# Side-chain swaps in a minibinder against a bacterial carrier domain

The binder covered a mostly helical surface of a bacterial carrier domain-containing protein, where methionine, leucine and aromatic side chains lay among polar and charged ones. Nothing here was measured experimentally: structures and binding effects alike were computational predictions.

Target sequence: MTTQQDTRAVVLSVLTTIAPEVDADDICDDVLLRDQVDLDSMDWLNFLLGIHKRMHVDIPESDYATLRTLNDVVTYVETHASKTA

Starting minibinder, 94 residues: EPFWLSLAKSPEEREFYEYLGDMIYDTVDKLEKERRSGENVTARIRADATKIFNVFKKYADVLIYIVEDYRKKHDSPAAKLFLETIEKNKAANQ

Predicted structure:
Amino acid sequence: MTTQQDTRAVVLSVLTTIAPEVDADDICDDVLLRDQVDLDSMDWLNFLLGIHKRMHVDIPESDYATLRTLNDVVTYVETHASKTA
Amino acid sequence: EPFWLSLAKSPEEREFYEYLGDMIYDTVDKLEKERRSGENVTARIRADATKIFNVFKKYADVLIYIVEDYRKKHDSPAAKLFLETIEKNKAANQ
């Protein structure tokens, strides 16, 4: 059974691939990611594409605006990944 | 407020157009500032514009409005090439 902690760890792995200087232990789940990590807009786009590729979750581009915090992303992935099980 | 927000037909679409506006404006502004500092950004402009078009092709007209707004306000050669690249990709997908 995949847990929220397992999902969180994989999401953070995608993030640190984009921004290798980031310490995953310092990321707060409910704070805007752009306030915690120095990602430009292309990096953010690449992060969301990486979630799709790595975790096999289809994220319609119209949903991108709703994914602002780590908790937003983890919740989205868990909600949408359950449909493929 | 920016013109492309008035094209939204729902609060959800308006939130998305706000996201697109911020994303495109930040991307083009960074490219233009680097161009003005003396960097050769031509290939990166084309690559970024192509990736953005491929992801957001359903919204190509909105993308065009955003980039044209930046181009006019900043008299931006980077925005001009970005826009030309989007338009070329849009025509190729017809």

The binder faced this surface with its second and third helices and a loop. Each mutant was made from the running best, initially the starting design, and compared with it. All swaps were in the binder.

## E15I

Binder E15, on helix 2, lay against target A65 and formed a salt bridge with target R68. With isoleucine there, the mutant ranked about the same and was not kept. I15 only grazed A65 and lost the charge pair, which suggested that this salt bridge contributed little.

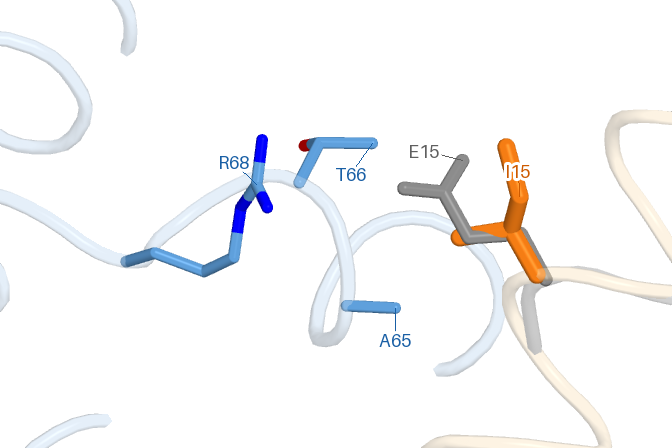
E15I near target A65, T66 and R68, with the old side chain in gray, the new one in orange and target residues in blue. In every panel, a dashed line is a polar contact in that particular model; the text follows the consensus of the predictions, so the two can differ.

## Y19M, M23N, I52V and V55I

On helix 2, Y19 contacted target W44, Y64 and A65, and M23 met target S41 and L45. On helix 3, I52 touched target M42, while V55 sat against target L45, L49 and Y64. Predicted affinity decreased sharply with these swaps. The mutant could not be placed reliably on the target. Reshaping so much hydrophobic surface probably spoiled the fit, though no single swap could be blamed.

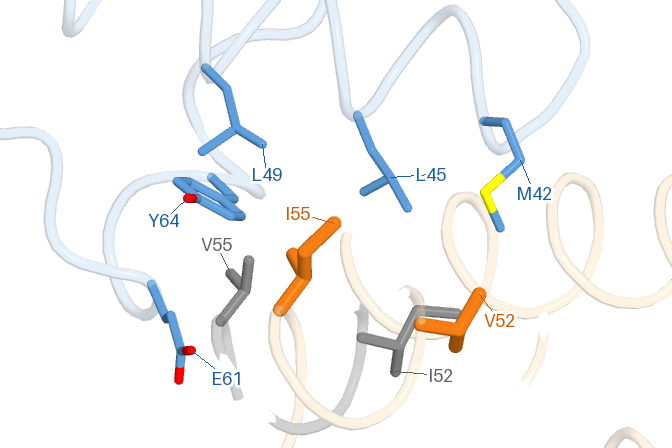
V55I and I52V with target M42, L45, L49, E61 and Y64.

## G21D

G21, on binder helix 2, had no consistent contact with the target. Aspartate left the ranking essentially unchanged, and glycine stayed. D21 found no steady partner either, so the position seemed to matter little to the interface.

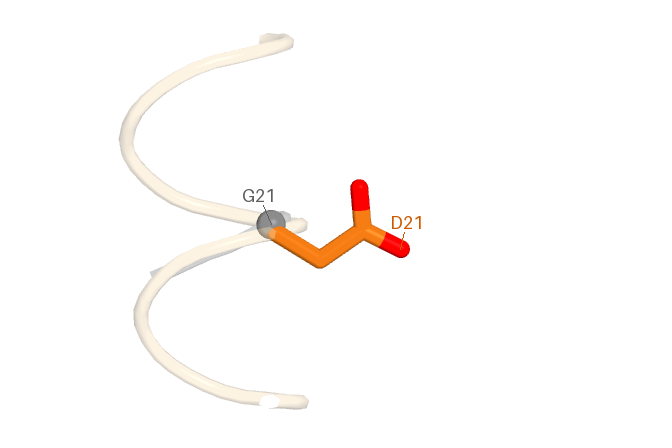
G21D, with no target residue close enough to be drawn.

## E15I, F16Y, D48Q and Y59I

E15 touched target A65 and R68, and its neighbor F16 lay on target E61 and S62. D48, on helix 3, met target M42, and loop residue Y59 rested on target E61. This combination ranked far lower than the running best. No dependable binding geometry emerged. Since E15I alone had been neutral, the damage probably involved the other swaps or their combined effect.

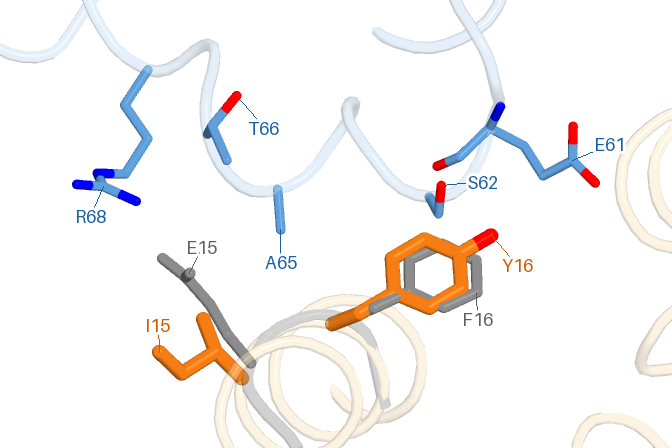
F16Y and E15I, overlaid on the earlier design's pose, with target E61, S62, A65, T66 and R68.

## V55D

Binder V55 nestled against target L45, L49 and Y64. Replacing it with aspartate caused a large decrease in predicted affinity, and the bound arrangement became uncertain. The likely cost was burying a charge: a carboxylate among these side chains would give up water and gain little in return.

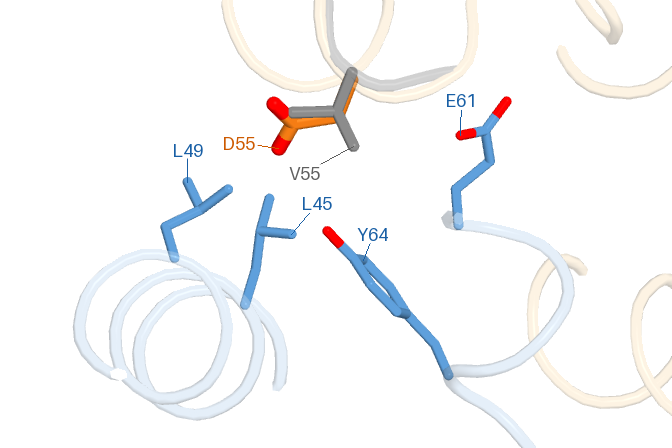
V55D, superimposed on the earlier design's pose, with target L45, L49, E61 and Y64.

## F16H, D48N, K51Q and Y59P

F16 and Y59 both touched target E61, with F16 also reaching S62. On helix 3, D48 contacted target M42, while K51 lay along target M42 and L45 and hydrogen-bonded to N46. The mutant ranked worse, leaving the starting design in place. Its contacts were too uncertain to interpret. Proline might have constrained the loop unfavorably, but that swap was not tested alone.

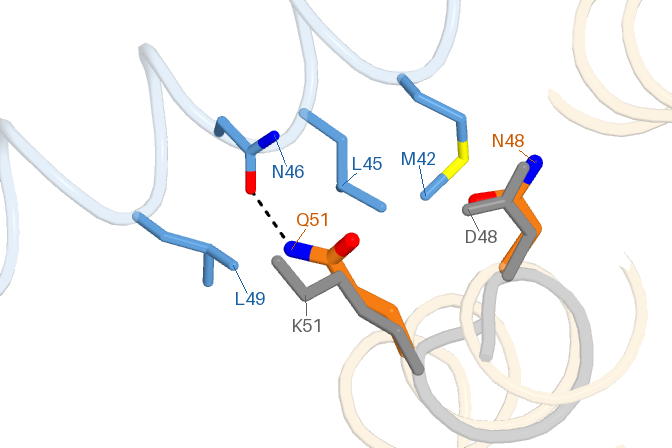
K51Q and D48N beside target M42, L45, N46 and L49.

## Y19F

The ring of binder Y19 lay against target W44, Y64 and A65, and this swap removed only its hydroxyl. Predicted affinity increased, making the mutant the running best. F19 touched the same residues, so the contacts alone did not explain the gain. Plausibly, the ring suited this largely nonpolar patch, whereas the hydroxyl was costly to shield from water.

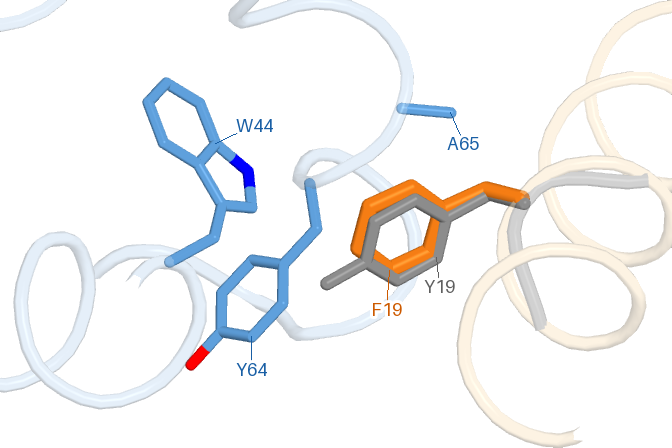
Y19F with target W44, Y64 and A65.

## M23D

In the new running best, M23 on helix 2 rested against target S41. The aspartate mutant ranked far worse and was dropped. It yielded no trustworthy model of the complex. A short, charged side chain may have been poorly accommodated where flexible, nonpolar methionine had fitted.

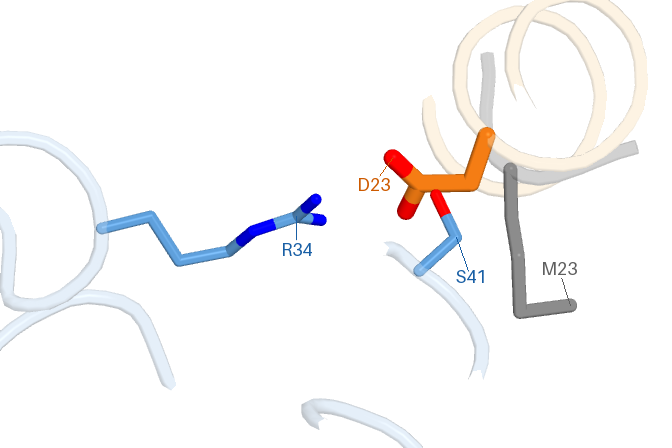
M23D, laid onto the earlier design's pose, near target R34 and S41.

## F16T, M23E, D26W and K51I

F16 contacted target E61 and S62. Farther along helix 2, M23 met target S41, which D26 only brushed. K51 touched target M42 and hydrogen-bonded to N46. Together the swaps ranked lower, and none was retained.

E23 formed a salt bridge with target R34 and lay against S41, with hydrogen bonding that included the backbone. W26 leaned on target D40. However, T16 scarcely reached target S62, and I51 kept target M42 but lost the bond to N46. These losses may have outweighed the new contacts, although the individual effects could not be separated.

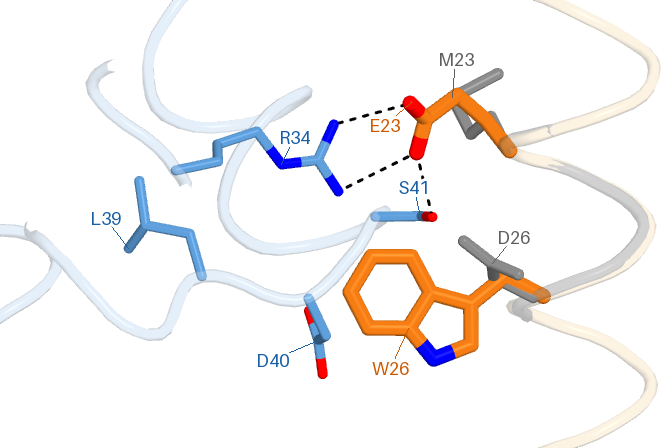
M23E and D26W with target R34, L39, D40 and S41.

## Y59S

Y59, in the binder loop, rested against target E61. With serine in its place the mutant ranked far higher and became the running best, carrying Y19F with it. S59 hydrogen-bonded to E61, and binder K58 gained both packing and a backbone hydrogen bond with that glutamate. Removing the bulky ring probably let the loop approach and offer polar groups that suited a carboxylate.

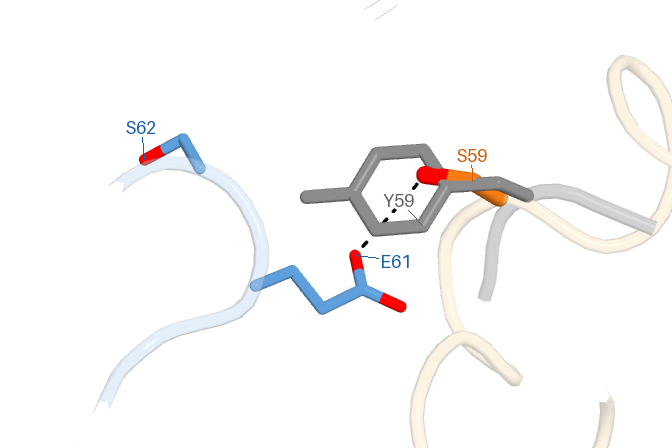
Y59S beside target E61 and S62.

## D48H

D48, on binder helix 3, lay against target M42. Predicted affinity hardly moved with histidine, so the running best stood. H48 touched the same methionine, suggesting that either side chain could supply this contact.

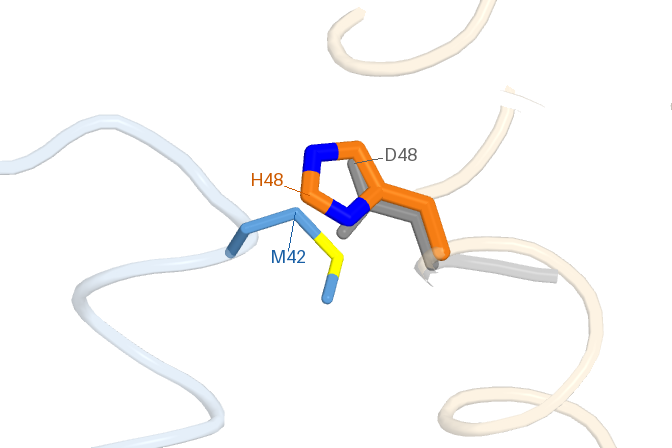
D48H next to target M42.

## F19Y

Binder F19 contacted target Y64 and A65 at this stage, and the swap restored the original hydroxyl. The mutant ranked worse, and phenylalanine stayed. Y19 had the same partners, again pointing to a cost of the hydroxyl itself. The preference for phenylalanine thus held both before and after the loop changed.

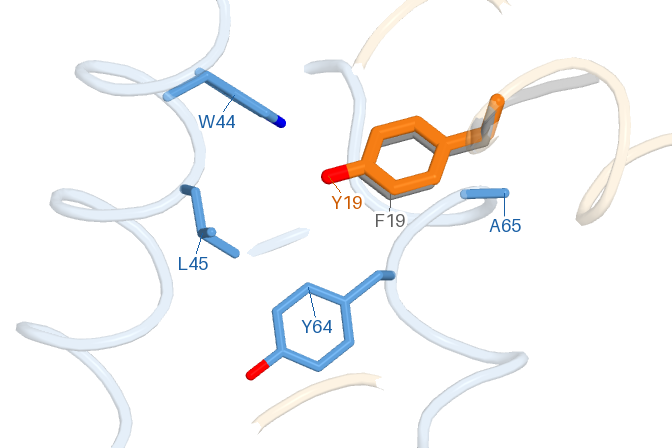
F19Y with target W44, L45, Y64 and A65.

## F19E, D22T, D26T and K30E

Along helix 2, F19 touched target Y64 and A65, D22 grazed target S41, D26 hydrogen-bonded to that serine, and K30 formed a salt bridge with target D40. A steep decrease in predicted affinity followed these swaps, and the mutant had no reliable placement. Glutamate at 19 would have brought charge to a nonpolar patch, and E30 could have repelled D40, but neither explanation was isolated.

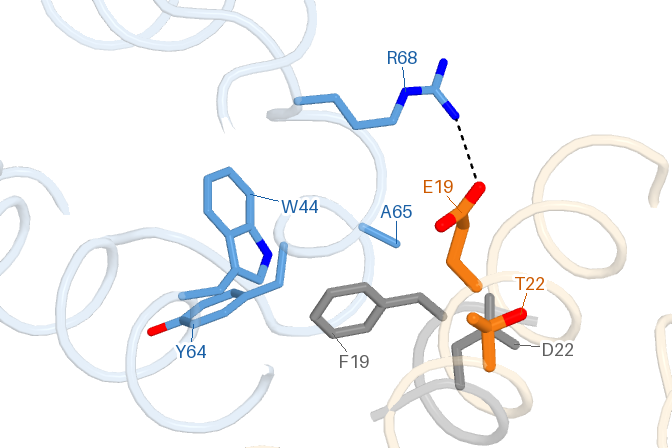
F19E and D22T with target W44, Y64, A65 and R68.

## F16H, D26E, D48H and K51Q

F16 lay on target E61 and S62, and D26 hydrogen-bonded to target S41. D48 and K51 both touched target M42, with K51 also contacting L49 and bonding to N46. This mutant ranked better, and all four swaps entered the running best.

H16 kept its predecessor's contacts and added a hydrogen bond to the backbone of target E61. E26 formed a salt bridge with target R34, packed against D40 and S41, and hydrogen-bonded to the side chain and backbone of S41. H48 stayed on target M42, while Q51 retained the lysine's partners and added target L45. Binder S59 also gained a backbone hydrogen bond to target E61.

Glutamate's longer reach and histidine's polar ring at 16 plausibly helped, but the gain belonged to the group. D48H alone had been neutral, and F16H and K51Q had also appeared in a lower-ranking combination.

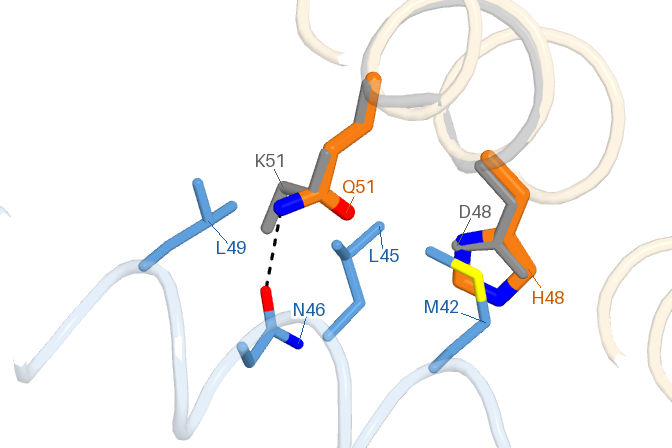
K51Q and D48H with target M42, L45, N46 and L49.

## K58H

Binder loop residue K58 touched target E61 and made a backbone hydrogen bond to it. The histidine mutant ranked about level with the running best and was not adopted. H58 preserved both interactions, consistent with a role that depended more on the backbone than on the side chain.

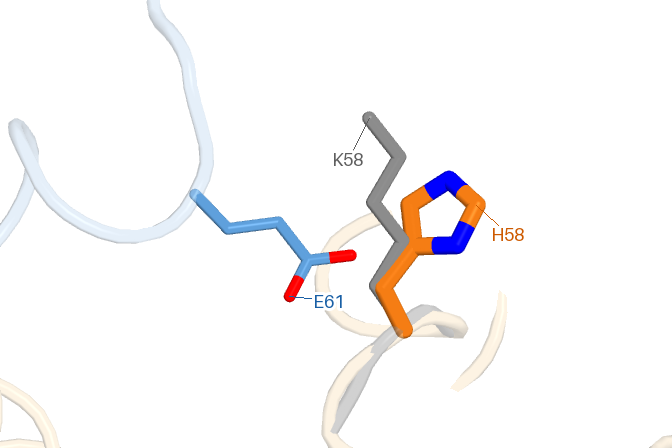
K58H beside target E61.

## V55Y

On helix 3, V55 still sat against target L45, L49 and Y64. Tyrosine ranked far lower, so valine remained. Y55 touched the leucines but no longer Y64. Binder Q51 lost contact with target L45 and L49, while binder M23 gained L45. The large ring probably did not fit and shifted the surrounding packing. Together with V55D, this suggested a site sensitive to both size and polarity.

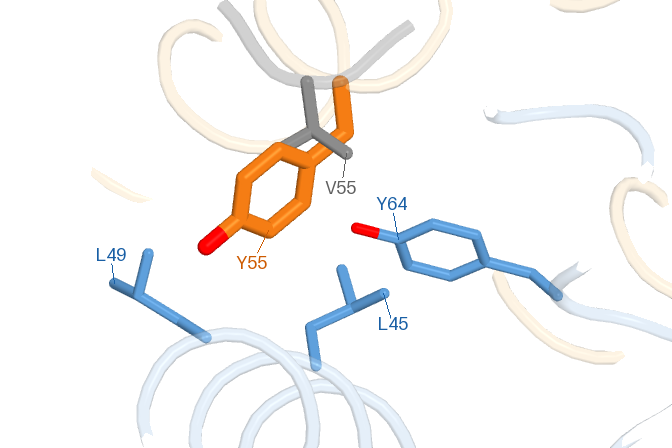
V55Y with target L45, L49 and Y64.

## Final design: F16H, Y19F, D26E, D48H, K51Q and Y59S

The overall best combined Y19F, Y59S and the group of F16H, D26E, D48H and K51Q. It ranked far higher than the starting design, and its interface was predicted with confidence.

Final sequence: EPFWLSLAKSPEEREHYEFLGDMIYETVDKLEKERRSGENVTARIRAHATQIFNVFKKSADVLIYIVEDYRKKHDSPAAKLFLETIEKNKAANQ

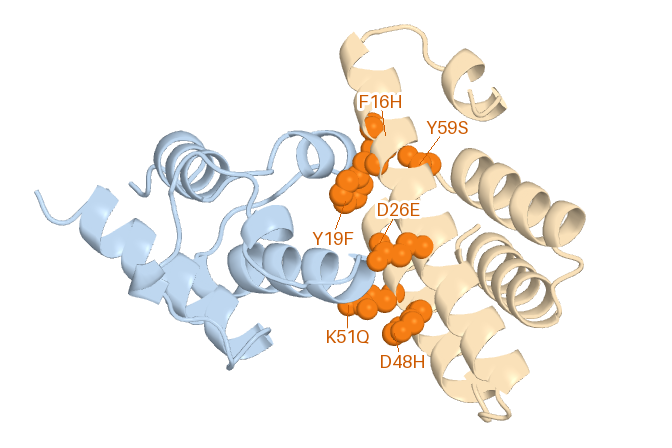
The final complex, with the target in pale blue, the binder in pale orange and side chains that differ from the start as orange spheres.

## What this target wanted from a binder

The predictions favored a closely fitted hydrophobic center: phenylalanine at binder position 19 against target W44, Y64 and A65, and compact valine at 55 against target L45, L49 and Y64. Binder M23, T27, I52 and F56 completed the packing, though T27 and F56 were never varied.

Around that center, they favored polar partners. Small, hydrogen-bonding serine at 59 gave the largest predicted gain, apparently by letting the loop engage target E61. Histidine at 16, glutamate at 26 and glutamine at 51 were supported only as part of a group, facing target E61, R34 and N46 respectively. Binder positions 15, 21, 48 and 58 tolerated the single swaps tried.

The predictions argued against tyrosine at 19 or 59, aspartate at 23, and either a negative charge or a bulky ring at 55.